Client: My target is a bacterial transcriptional activator domain-containing protein from Mesorhizobium, possibly just one domain of it.

Target sequence: MDLAQRHDGLAGSLRGAESKLDMTKWPAPVVRMLLGDLTPEATLVAADDPDPAKKTGQACEVNFFTAELNRLQKHDDEALRLYRVALRDCPRTFVEYRAAGAALRALGVSP

Starting antibody Fv: VH: QVQLQQSGAELVRPGTSVKVSCKASGYTFTSSSTEWIKQRPGQGLEWIGVILSLYDYTNYNEKFRVKATLTADKSSSTAYMQLSSLTSDDSAVYFCARGGAAYWGQGTLVTVSA VL: DIVMTQAAPSVPVTPGESVSISCRSSKSLVSKNGDIQLFWFLQRPGQSPQVLIYRLSNRFSGVPDRFSGSGSGTAFTLRISRVEAEDVGVYYCMQRLEPPKTFGSGTRLEIK

Co-folded model of the target and the binder:
């Protein structure tokens, strides 16, 4: 699934994300996590891959969307921590990198 | 370059405990899981479990749930496996591996001798 | 637990020829994502295992194209064409579909 489609599906929130995603492909584990069907820990383990670029991108996505989940659940300290992990580890070309920076600013924290 | 460097060989007595270390370098330790694998001569490879230090998360093969305890030190990028109540069946080479299984430590020989 | 079976404990091969190593699983390894969660490793004498093939048929970086993986949901084959002396070692299949991760018993490749 491309990042734009996944971004749009996640903007539709936990309440409605399933209808727009191909559940047979990555990032289905992230969608399952957001629906509560998979823990963040298990999802990040599922992001493991021998291919370093795939591992890096998948881990980036998991960490960013776990931060989003924590923010929605009002766990702001954990959300902050995970947005900083995403800024550290996401490729600079990923939407999640930019979105993590914006989320930190919205929480009143400088990068 | 990704590297996992394990502690040296251990010769220990039955009934004691041993702790094996696995120091990671060349990647972000906290965002990658570390797995542990046992190899006895002639008995192949057995998965012990996984630790993910970002969440202090562990998941064990039930066979090893009492035998092994996995911990990690984020500041030193080091994973640990402690084996308790050692018997001769615990004599083996123990490997750590980065999640995804592309990168393995060199192995640590543990010999339990009466 | 998913049982991984490698029926042949060893396979002899003449250098330059091809060999196939078989592995079976007690349960389909097709994940909900459509990937087949089957891995192949080589352990050369005195060394750690090294990944050759991941998710059925993907060669890890640096693995020669004479190594290929194939199979269906429960039956898998590693093929090595033009076998070379450095291919000597024990080959393991492994499943990553469900914890605990489980390995086959290994198949030793012997040059002769």
């Amino acid at each position: 699934m491309d990042l734009a489609q996944r971004h749009d599906g996640l903007a539709g929130s936990l309440r409605g994300a399933e209808s727009k995603l191909d559940m047979t492909k990555w990032p289905a584990p992230v969608v399952r996590m957001l629906l509560g069907d998979l823990t963040p820990e298990a999802t990040l383990v599922a992001a493991d891959d021998p291919d370093p670029a795939k591992k890096t991108g998948q881990a980036c996505e998991v960490n960013f969307f776990t931060a989003e989940l924590n923010r929605l659940q009002k766990h702001d300290d954990e959300a902050l921590r995970l947005y900083r992990v995403a800024l550290r580890d996401c490729p600079r070309t990923f939407v999640e990198y930019r979105a993590a920076g914006a989320a930190l600013r919205a929480l009143g924290v400088s990068p | 370059q990704v590297q996992l460097q394990q502690s040296g060989a251990e010769l220990v007595r039955p009934g004691t405990s041993v702790k094996v270390s696995c120091k990671a370098s060349g990647y972000t330790f906290t965002s990658s899981s570390t797995e542990w694998i046992k190899q006895r001569p002639g008995q192949g490879l057995e998965w012990i479990g996984v630790i993910l230090s970002l969440y202090d998360y562990t998941n064990y093969n039930e066979k090893f749930r009492v035998k092994a305890t996995l911990t990690a030190d984020k500041s030193s990028s080091t994973a640990y496996m402690q084996l308790s109540s050692l018997t001769s069946d615990d004599s083996a080479v123990y490997f750590c591996a980065r999640g995804g299984a592309a990168y393995w430590g060199q192995g640590t020989l543990v010999t339990v001798s009466a | 637990d998913i049982v991984m079976t490698q029926a042949a404990p060893s396979v002899p091969v003449t250098p330059g020829e091809s060999v196939s190593i078989s592995c079976r699983s007690s349960k389909s390894l097709v994940s909900k994502n459509g990937d087949i969660q089957l891995f192949w490793f080589l352990q050369r004498p005195g060394q750690s295992p090294q990944v050759l093939i991941y998710r059925l048929s993907n060669r890890f970086s640096g693995v020669p194209d004479r190594f290929s993986g194939s199979g269906s949901g429960t039956a898998f084959t590693l093929r090595i064409s033009r076998v070379e002396a450095e291919d000597v070692g024990v080959y393991y299949c492994m499943q990553r579909l469900e914890p605990p991760k489980t390995f086959g018993s290994g198949t030793r490749l012997e040059i002769k």

Where does the antibody sit?

Consultant: On a mostly helical surface, around a loop carrying Asp48, Asp49 and Pro50. Binder residues take H: or L: for heavy or light chain, numbered sequentially along each, and target residues have no prefix. Every structure and binding effect here is a model prediction, not an experimental finding.

Client: L:Asn33 in CDR-L1 lies against Thr24, Lys25 and Pro29. What verdict would you give aspartate in its place?

Consultant: Neutral; predicted binding is flat. The aspartate forms a salt bridge with Arg32 and a backbone hydrogen bond with Thr24, but packs less widely, so the effects may cancel. The parent sequence, our best so far, stays.

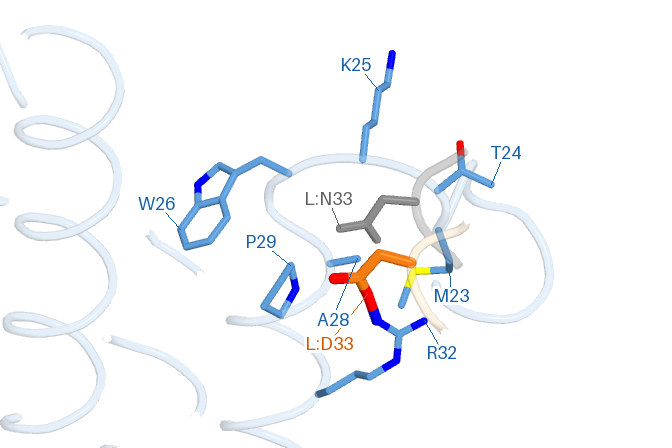
Aspartate in place of L:Asn33 near Thr24, Lys25 and Arg32, with the old side chain gray, the new one orange and target residues blue. The close-ups each come from a single predicted structure, whose polar contacts are dashed; the text follows the consensus of the predictions, so the two can differ.

Client: H:Ser31 hydrogen-bonds to Lys55, Arg88 and Asp89, H:Tyr57 rests on Glu41 and Val45, and L:Lys32 is near Arg32. Does threonine in place of both H:Ser31 and L:Lys32, with leucine in place of H:Tyr57, weaken binding?

Consultant: Yes, severely, in the prediction. No reliable pose emerges. Crowding the serine's hydrogen bonds or losing the ring could be responsible, but the mutations cannot be separated.

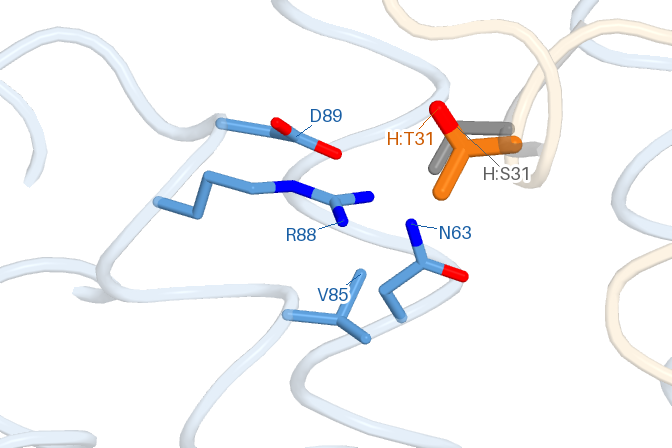
Threonine in place of H:Ser31, laid onto the earlier pose near Asn63, Arg88 and Asp89.

Client: H:Gly99 in CDR-H3 only grazes Asp48. Could you estimate whether arginine in its place strengthens, weakens or preserves binding?

Consultant: Weakens it greatly, by this estimate, leaving no dependable pose. A nearby aspartate evidently does not guarantee a welcome for a long, positive side chain.

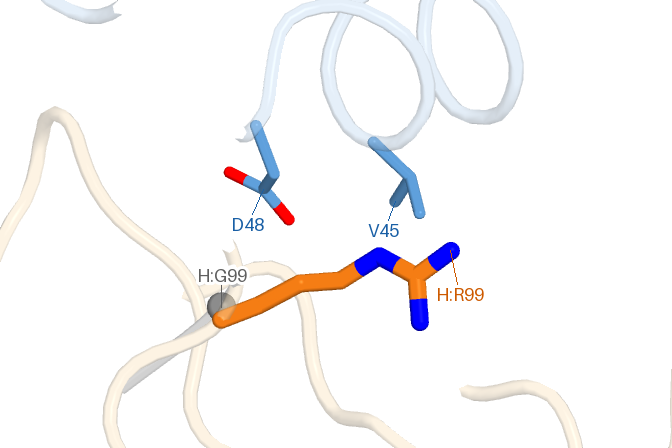
Arginine in place of H:Gly99, laid onto the earlier pose near Val45 and Asp48.

Client: H:Gly100 skims Asp48, Asp49 and Pro50. Would a variant with alanine in its place, plus aspartate in place of L:Asn33 again, outcompete the parent sequence?

Consultant: Yes, the prediction says it would, and both mutations carry forward. The alanine packs against those loop residues, while the aspartate pairs with Arg32. Since aspartate alone was neutral, the gain probably needs the alanine, whose methyl group may fill a small gap.

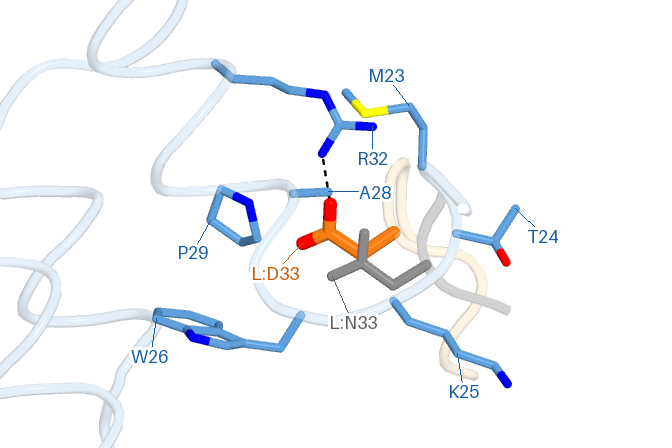
Aspartate in place of L:Asn33 near Lys25, Pro29 and Arg32.

Client: H:Ala101 makes no steady contact with the target. What is the net effect of leucine in its place?

Consultant: A predicted net gain, so it joins the parent sequence. The leucine makes no steady contact either, though H:Ser31 recovers a hydrogen bond to Arg88 that the previous step lost. It might support the shape of CDR-H3, but the contacts do not explain the result.

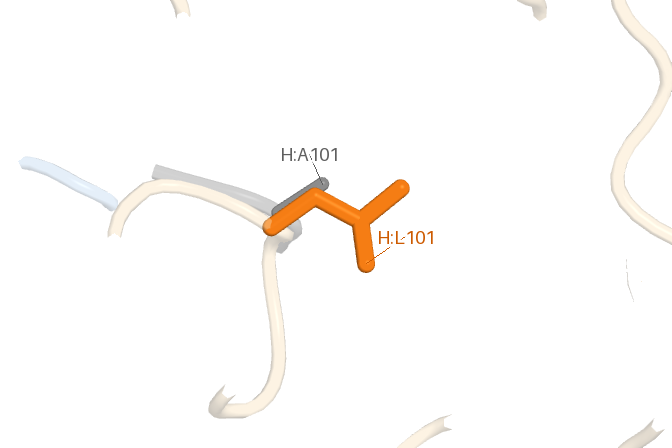
Leucine in place of H:Ala101, with no target residue close enough to draw.

Client: L:Phe60 in CDR-L2 packs against Pro50. Does isoleucine in its place weaken the interaction?

Consultant: Yes, the modelled interaction weakens, so phenylalanine stays. Isoleucine still reaches Pro50, but a flat aromatic face probably suits the proline ring better than a branched chain does.

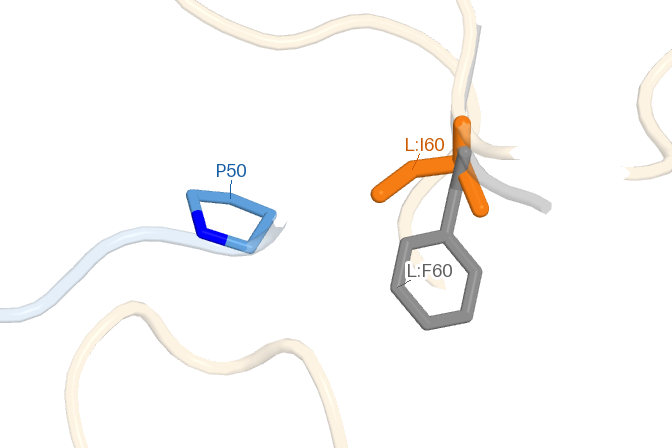
Isoleucine in place of L:Phe60 beside Pro50.

Client: H:Ser33 in CDR-H1 hydrogen-bonds to Asp48. What is your verdict on proline in its place?

Consultant: Favourable; predicted binding goes up, and proline is kept. It nestles against Val45 and Asp48, and the backbone of H:Ala100 now hydrogen-bonds to Asp48. Compact nonpolar packing, and perhaps a stiffer loop, seem to outweigh both the lost hydroxyl and the new proximity of H:Glu35 to the like-charged Asp48.

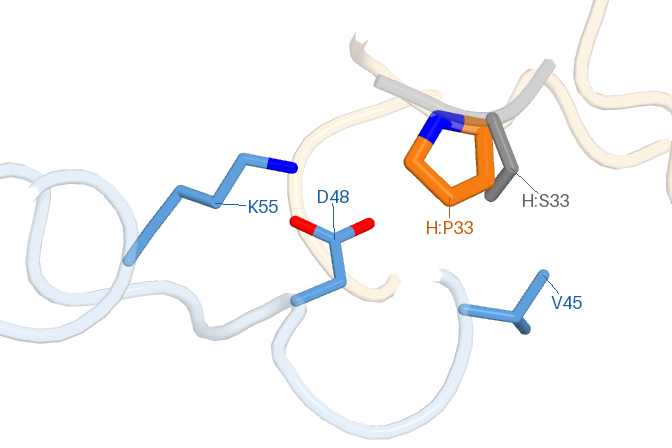
Proline in place of H:Ser33 near Val45, Asp48 and Lys55.

Client: H:Tyr57 in CDR-H2 covers Glu41 and Val45. Does serine in its place weaken binding?

Consultant: Yes, it is predicted to, so tyrosine stays. Serine hardly reaches Glu41, and H:Leu52 also loses touch with Val45. New polar contacts elsewhere apparently cannot replace the ring's coverage of this helix.

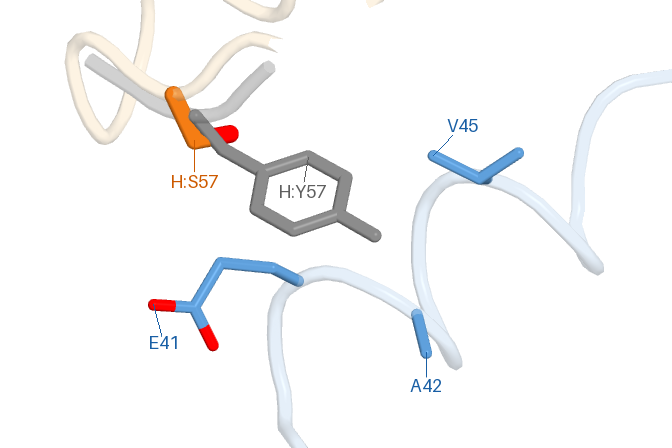
Serine in place of H:Tyr57 near Glu41 and Val45.

Client: H:Gly99 now brushes Asp48, Asp49 and Pro50, and L:Phe60 still meets Pro50. What is your best estimate for lysine in place of H:Gly99 with tryptophan in place of L:Phe60?

Consultant: Binding weakens sharply, by this estimate. Tryptophan keeps the Pro50 contact, but lysine lies against Lys55, and L:Arg96 loses backbone hydrogen bonds to Val45 and Ala46. Repulsion from Lys55 would also fit the earlier arginine result, though the bulkier tryptophan may contribute.

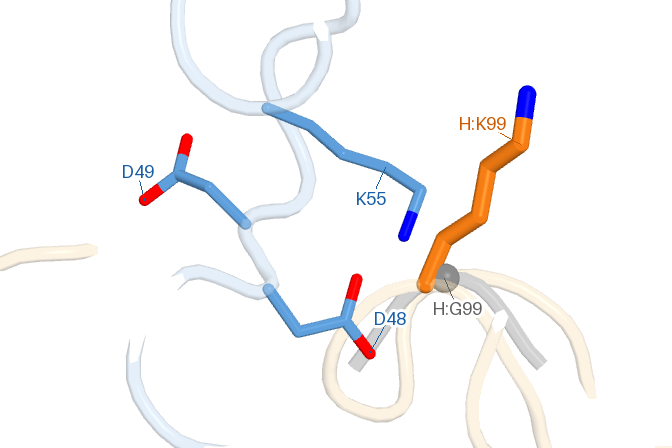
Lysine in place of H:Gly99 near Asp48, Asp49 and Lys55.

Client: H:Pro33 sits on Val45 and Asp48, while L:Arg55 forms a salt bridge with Asp49 and lies against Lys54. Would lysine in place of H:Pro33, with leucine in place of L:Arg55, outcompete the parent sequence?

Consultant: No, it is predicted to lose by a wide margin, with no trustworthy pose. Lysine may be too long for the proline's niche, and leucine cannot form the salt bridge, but neither is isolated here.

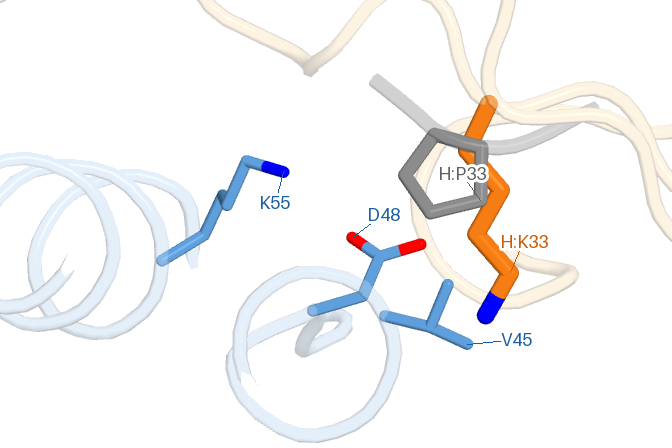
Lysine in place of H:Pro33, laid onto the earlier pose near Val45, Asp48 and Lys55.

Client: H:Thr28 lightly touches Arg88 and Asp89. What is the net effect of alanine in its place, with phenylalanine in place of the loop-skimming H:Gly99 and glycine in place of L:Arg55, the partner of Asp49?

Consultant: A net gain in predicted binding, and all three carry forward. H:Phe99 packs against Pro52 and Lys55, and H:Tyr103 also reaches Pro52. H:Ala28 just grazes Asp89, while L:Gly55 gives up both the salt bridge and the like-charge encounter with Lys54. No single mutation can take the credit, but position H:99 can evidently hold bulk, which suggests charge was the earlier difficulty.

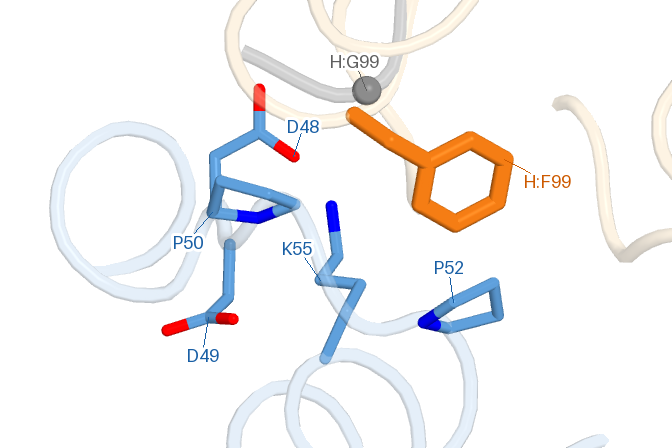
Phenylalanine in place of H:Gly99 near Pro50, Pro52 and Lys55.

Client: H:Leu54 makes a backbone hydrogen bond to Arg81, H:Tyr55 rests on Pro40 and Glu41, and H:Phe99 on Pro52 and Lys55. Does glutamine in place of H:Leu54, with leucine in place of H:Tyr55 and glycine in place of H:Phe99, weaken the interaction?

Consultant: Yes, the computed interaction is far weaker. Glutamine makes no steady contact, leucine keeps only Glu41, and glycine merely skims the loop. H:Ser31 also loses its hydrogen bonds to Lys55, Asn63 and Asp89. Removing this much packing probably loosens the heavy chain's hold, though each mutation's share is unclear.

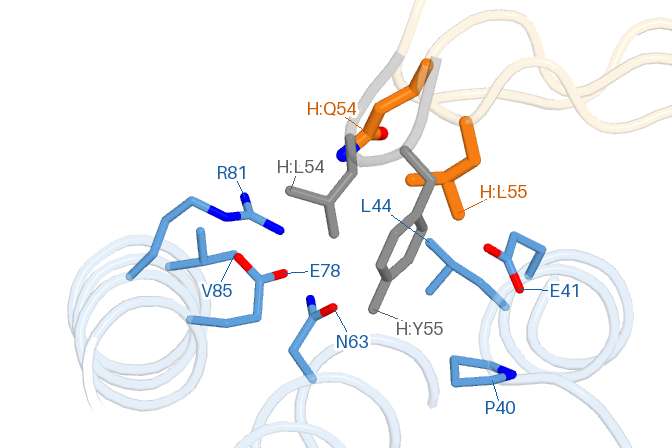
Leucine in place of H:Tyr55 and glutamine in place of H:Leu54 near Pro40, Glu41 and Arg81.

Client: L:Lys32 makes only glancing contact with Arg32. What verdict would you give arginine in its place?

Consultant: Neutral; binding is predicted to stay level, and lysine remains. The new arginine lies against the target's Arg32, where added packing may be offset by like-charge repulsion.

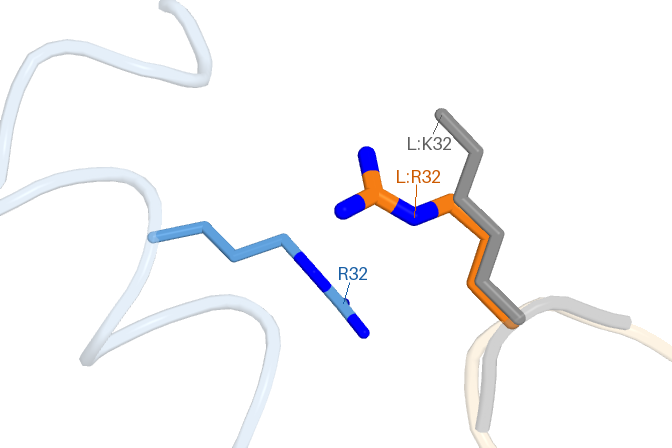
Arginine in place of L:Lys32 beside the target's Arg32.

Client: Back to H:Pro33, against Val45 and Asp48. Does arginine in its place weaken binding?

Consultant: Yes, drastically, by the prediction, and no credible pose is found. This mutation stands alone and echoes the variant with lysine here. The spot probably lacks room for a long, charged side chain, even next to Asp48.

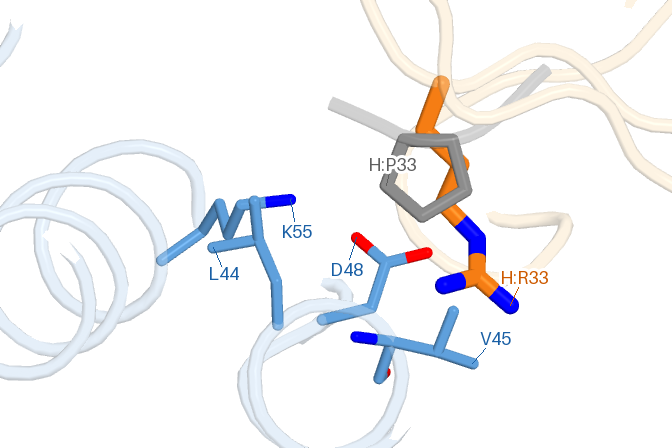
Arginine in place of H:Pro33, laid onto the earlier pose near Val45, Asp48 and Lys55.

Client: H:Thr30 hydrogen-bonds to Arg88, H:Ser32 brushes Lys55, and H:Ala100 fits against Asp48, Asp49 and Pro50. What is your estimate for arginine in place of H:Thr30, glutamine in place of H:Ser32 and leucine in place of H:Ala100?

Consultant: Binding weakens greatly, by this estimate, and the antibody adopts a different pose. There the arginine has no steady partner, the glutamine meets Leu72, and the leucine meets Leu35 and Gly36. All three are larger than what they replace, so the original fit may no longer accommodate them.

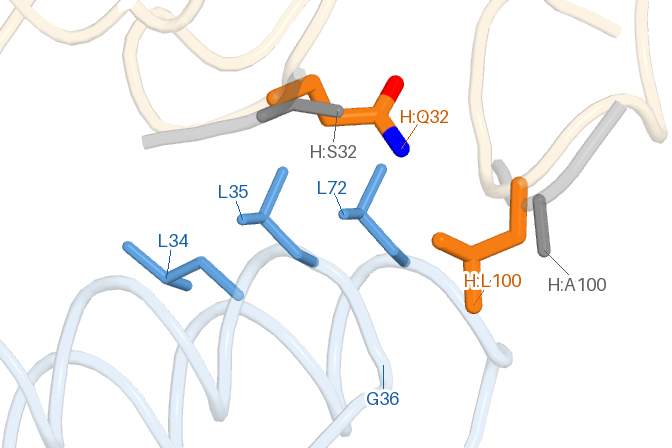
Leucine in place of H:Ala100 and glutamine in place of H:Ser32 near Leu35, Gly36 and Leu72, with the old binder laid onto the new pose.

Client: H:Tyr27 packs against Thr56 and hydrogen-bonds to it, and L:Phe39 lies on Pro50. Would tryptophan in place of H:Tyr27, with arginine in place of L:Phe39, outcompete the parent sequence?

Consultant: No, it is expected to lose heavily. The pose changes, putting tryptophan against Glu68, Arg71 and Leu72 and leaving arginine without steady contact. Losing the Thr56 hydrogen bond, the ring on Pro50, or both could explain it.

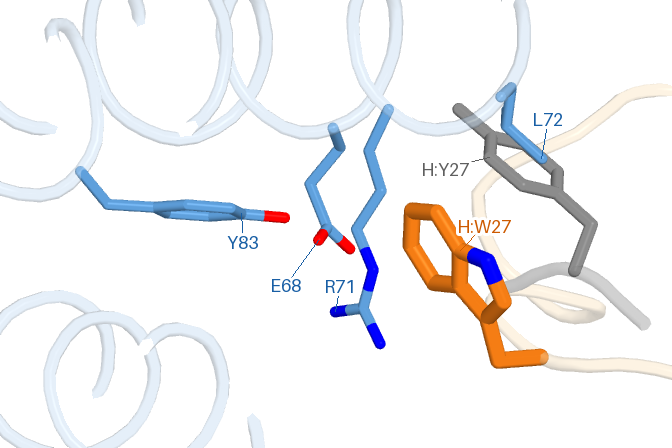
Tryptophan in place of H:Tyr27 near Glu68, Arg71 and Leu72, with the old binder laid onto the new pose.

Client: Which design comes out best overall?

Consultant: The current parent sequence, carrying H:Ala28, H:Pro33, H:Phe99, H:Ala100, H:Leu101, L:Asp33 and L:Gly55. It is predicted to bind far better than the start, with a confidently modelled interface.

Final sequence: VH: QVQLQQSGAELVRPGTSVKVSCKASGYAFTSSPTEWIKQRPGQGLEWIGVILSLYDYTNYNEKFRVKATLTADKSSSTAYMQLSSLTSDDSAVYFCARFALAYWGQGTLVTVSA VL: DIVMTQAAPSVPVTPGESVSISCRSSKSLVSKDGDIQLFWFLQRPGQSPQVLIYGLSNRFSGVPDRFSGSGSGTAFTLRISRVEAEDVGVYYCMQRLEPPKTFGSGTRLEIK

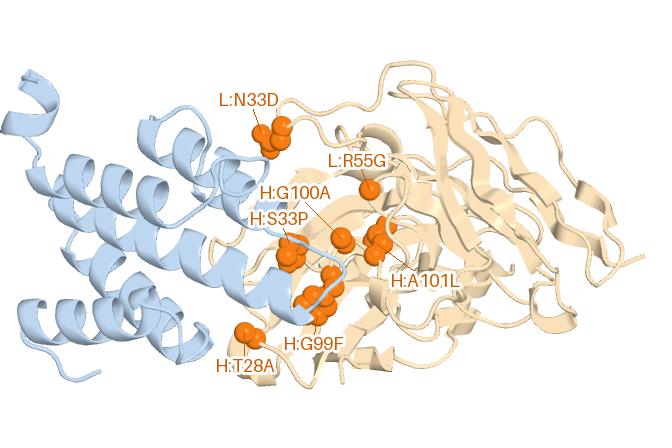
The whole final complex, with the target pale blue, the binder pale orange and side chains that differ from the start as orange spheres.

Client: So what does this target want from a binder?

Consultant: The predictions favour compact residues against Val45 and the Asp48 loop, namely proline at H:33 and alanine at H:100, with leucine next door at H:101. They also favour aromatic rings: L:Phe39, L:Tyr54 and L:Phe60 around Pro50, H:Phe99 and H:Tyr103 on Pro52, and H:Tyr55 and H:Tyr57 on the helix bearing Glu41. Some of these are supported only by contacts or combined mutations.

The favoured design keeps hydrogen bonds from H:Tyr27 to Thr56, H:Thr30 to Arg88, H:Ser31 to Lys55, Asn63 and Asp89, and L:Arg96 to the backbone of Asp48. Salt bridges seem less decisive, since adding one to Arg32 is neutral by itself and the one to Asp49 is dispensable. The predictions argue against lysine or arginine at H:33 or H:99, however inviting the acidic loop looks, and against trading the rings at H:57 and L:60 for smaller side chains.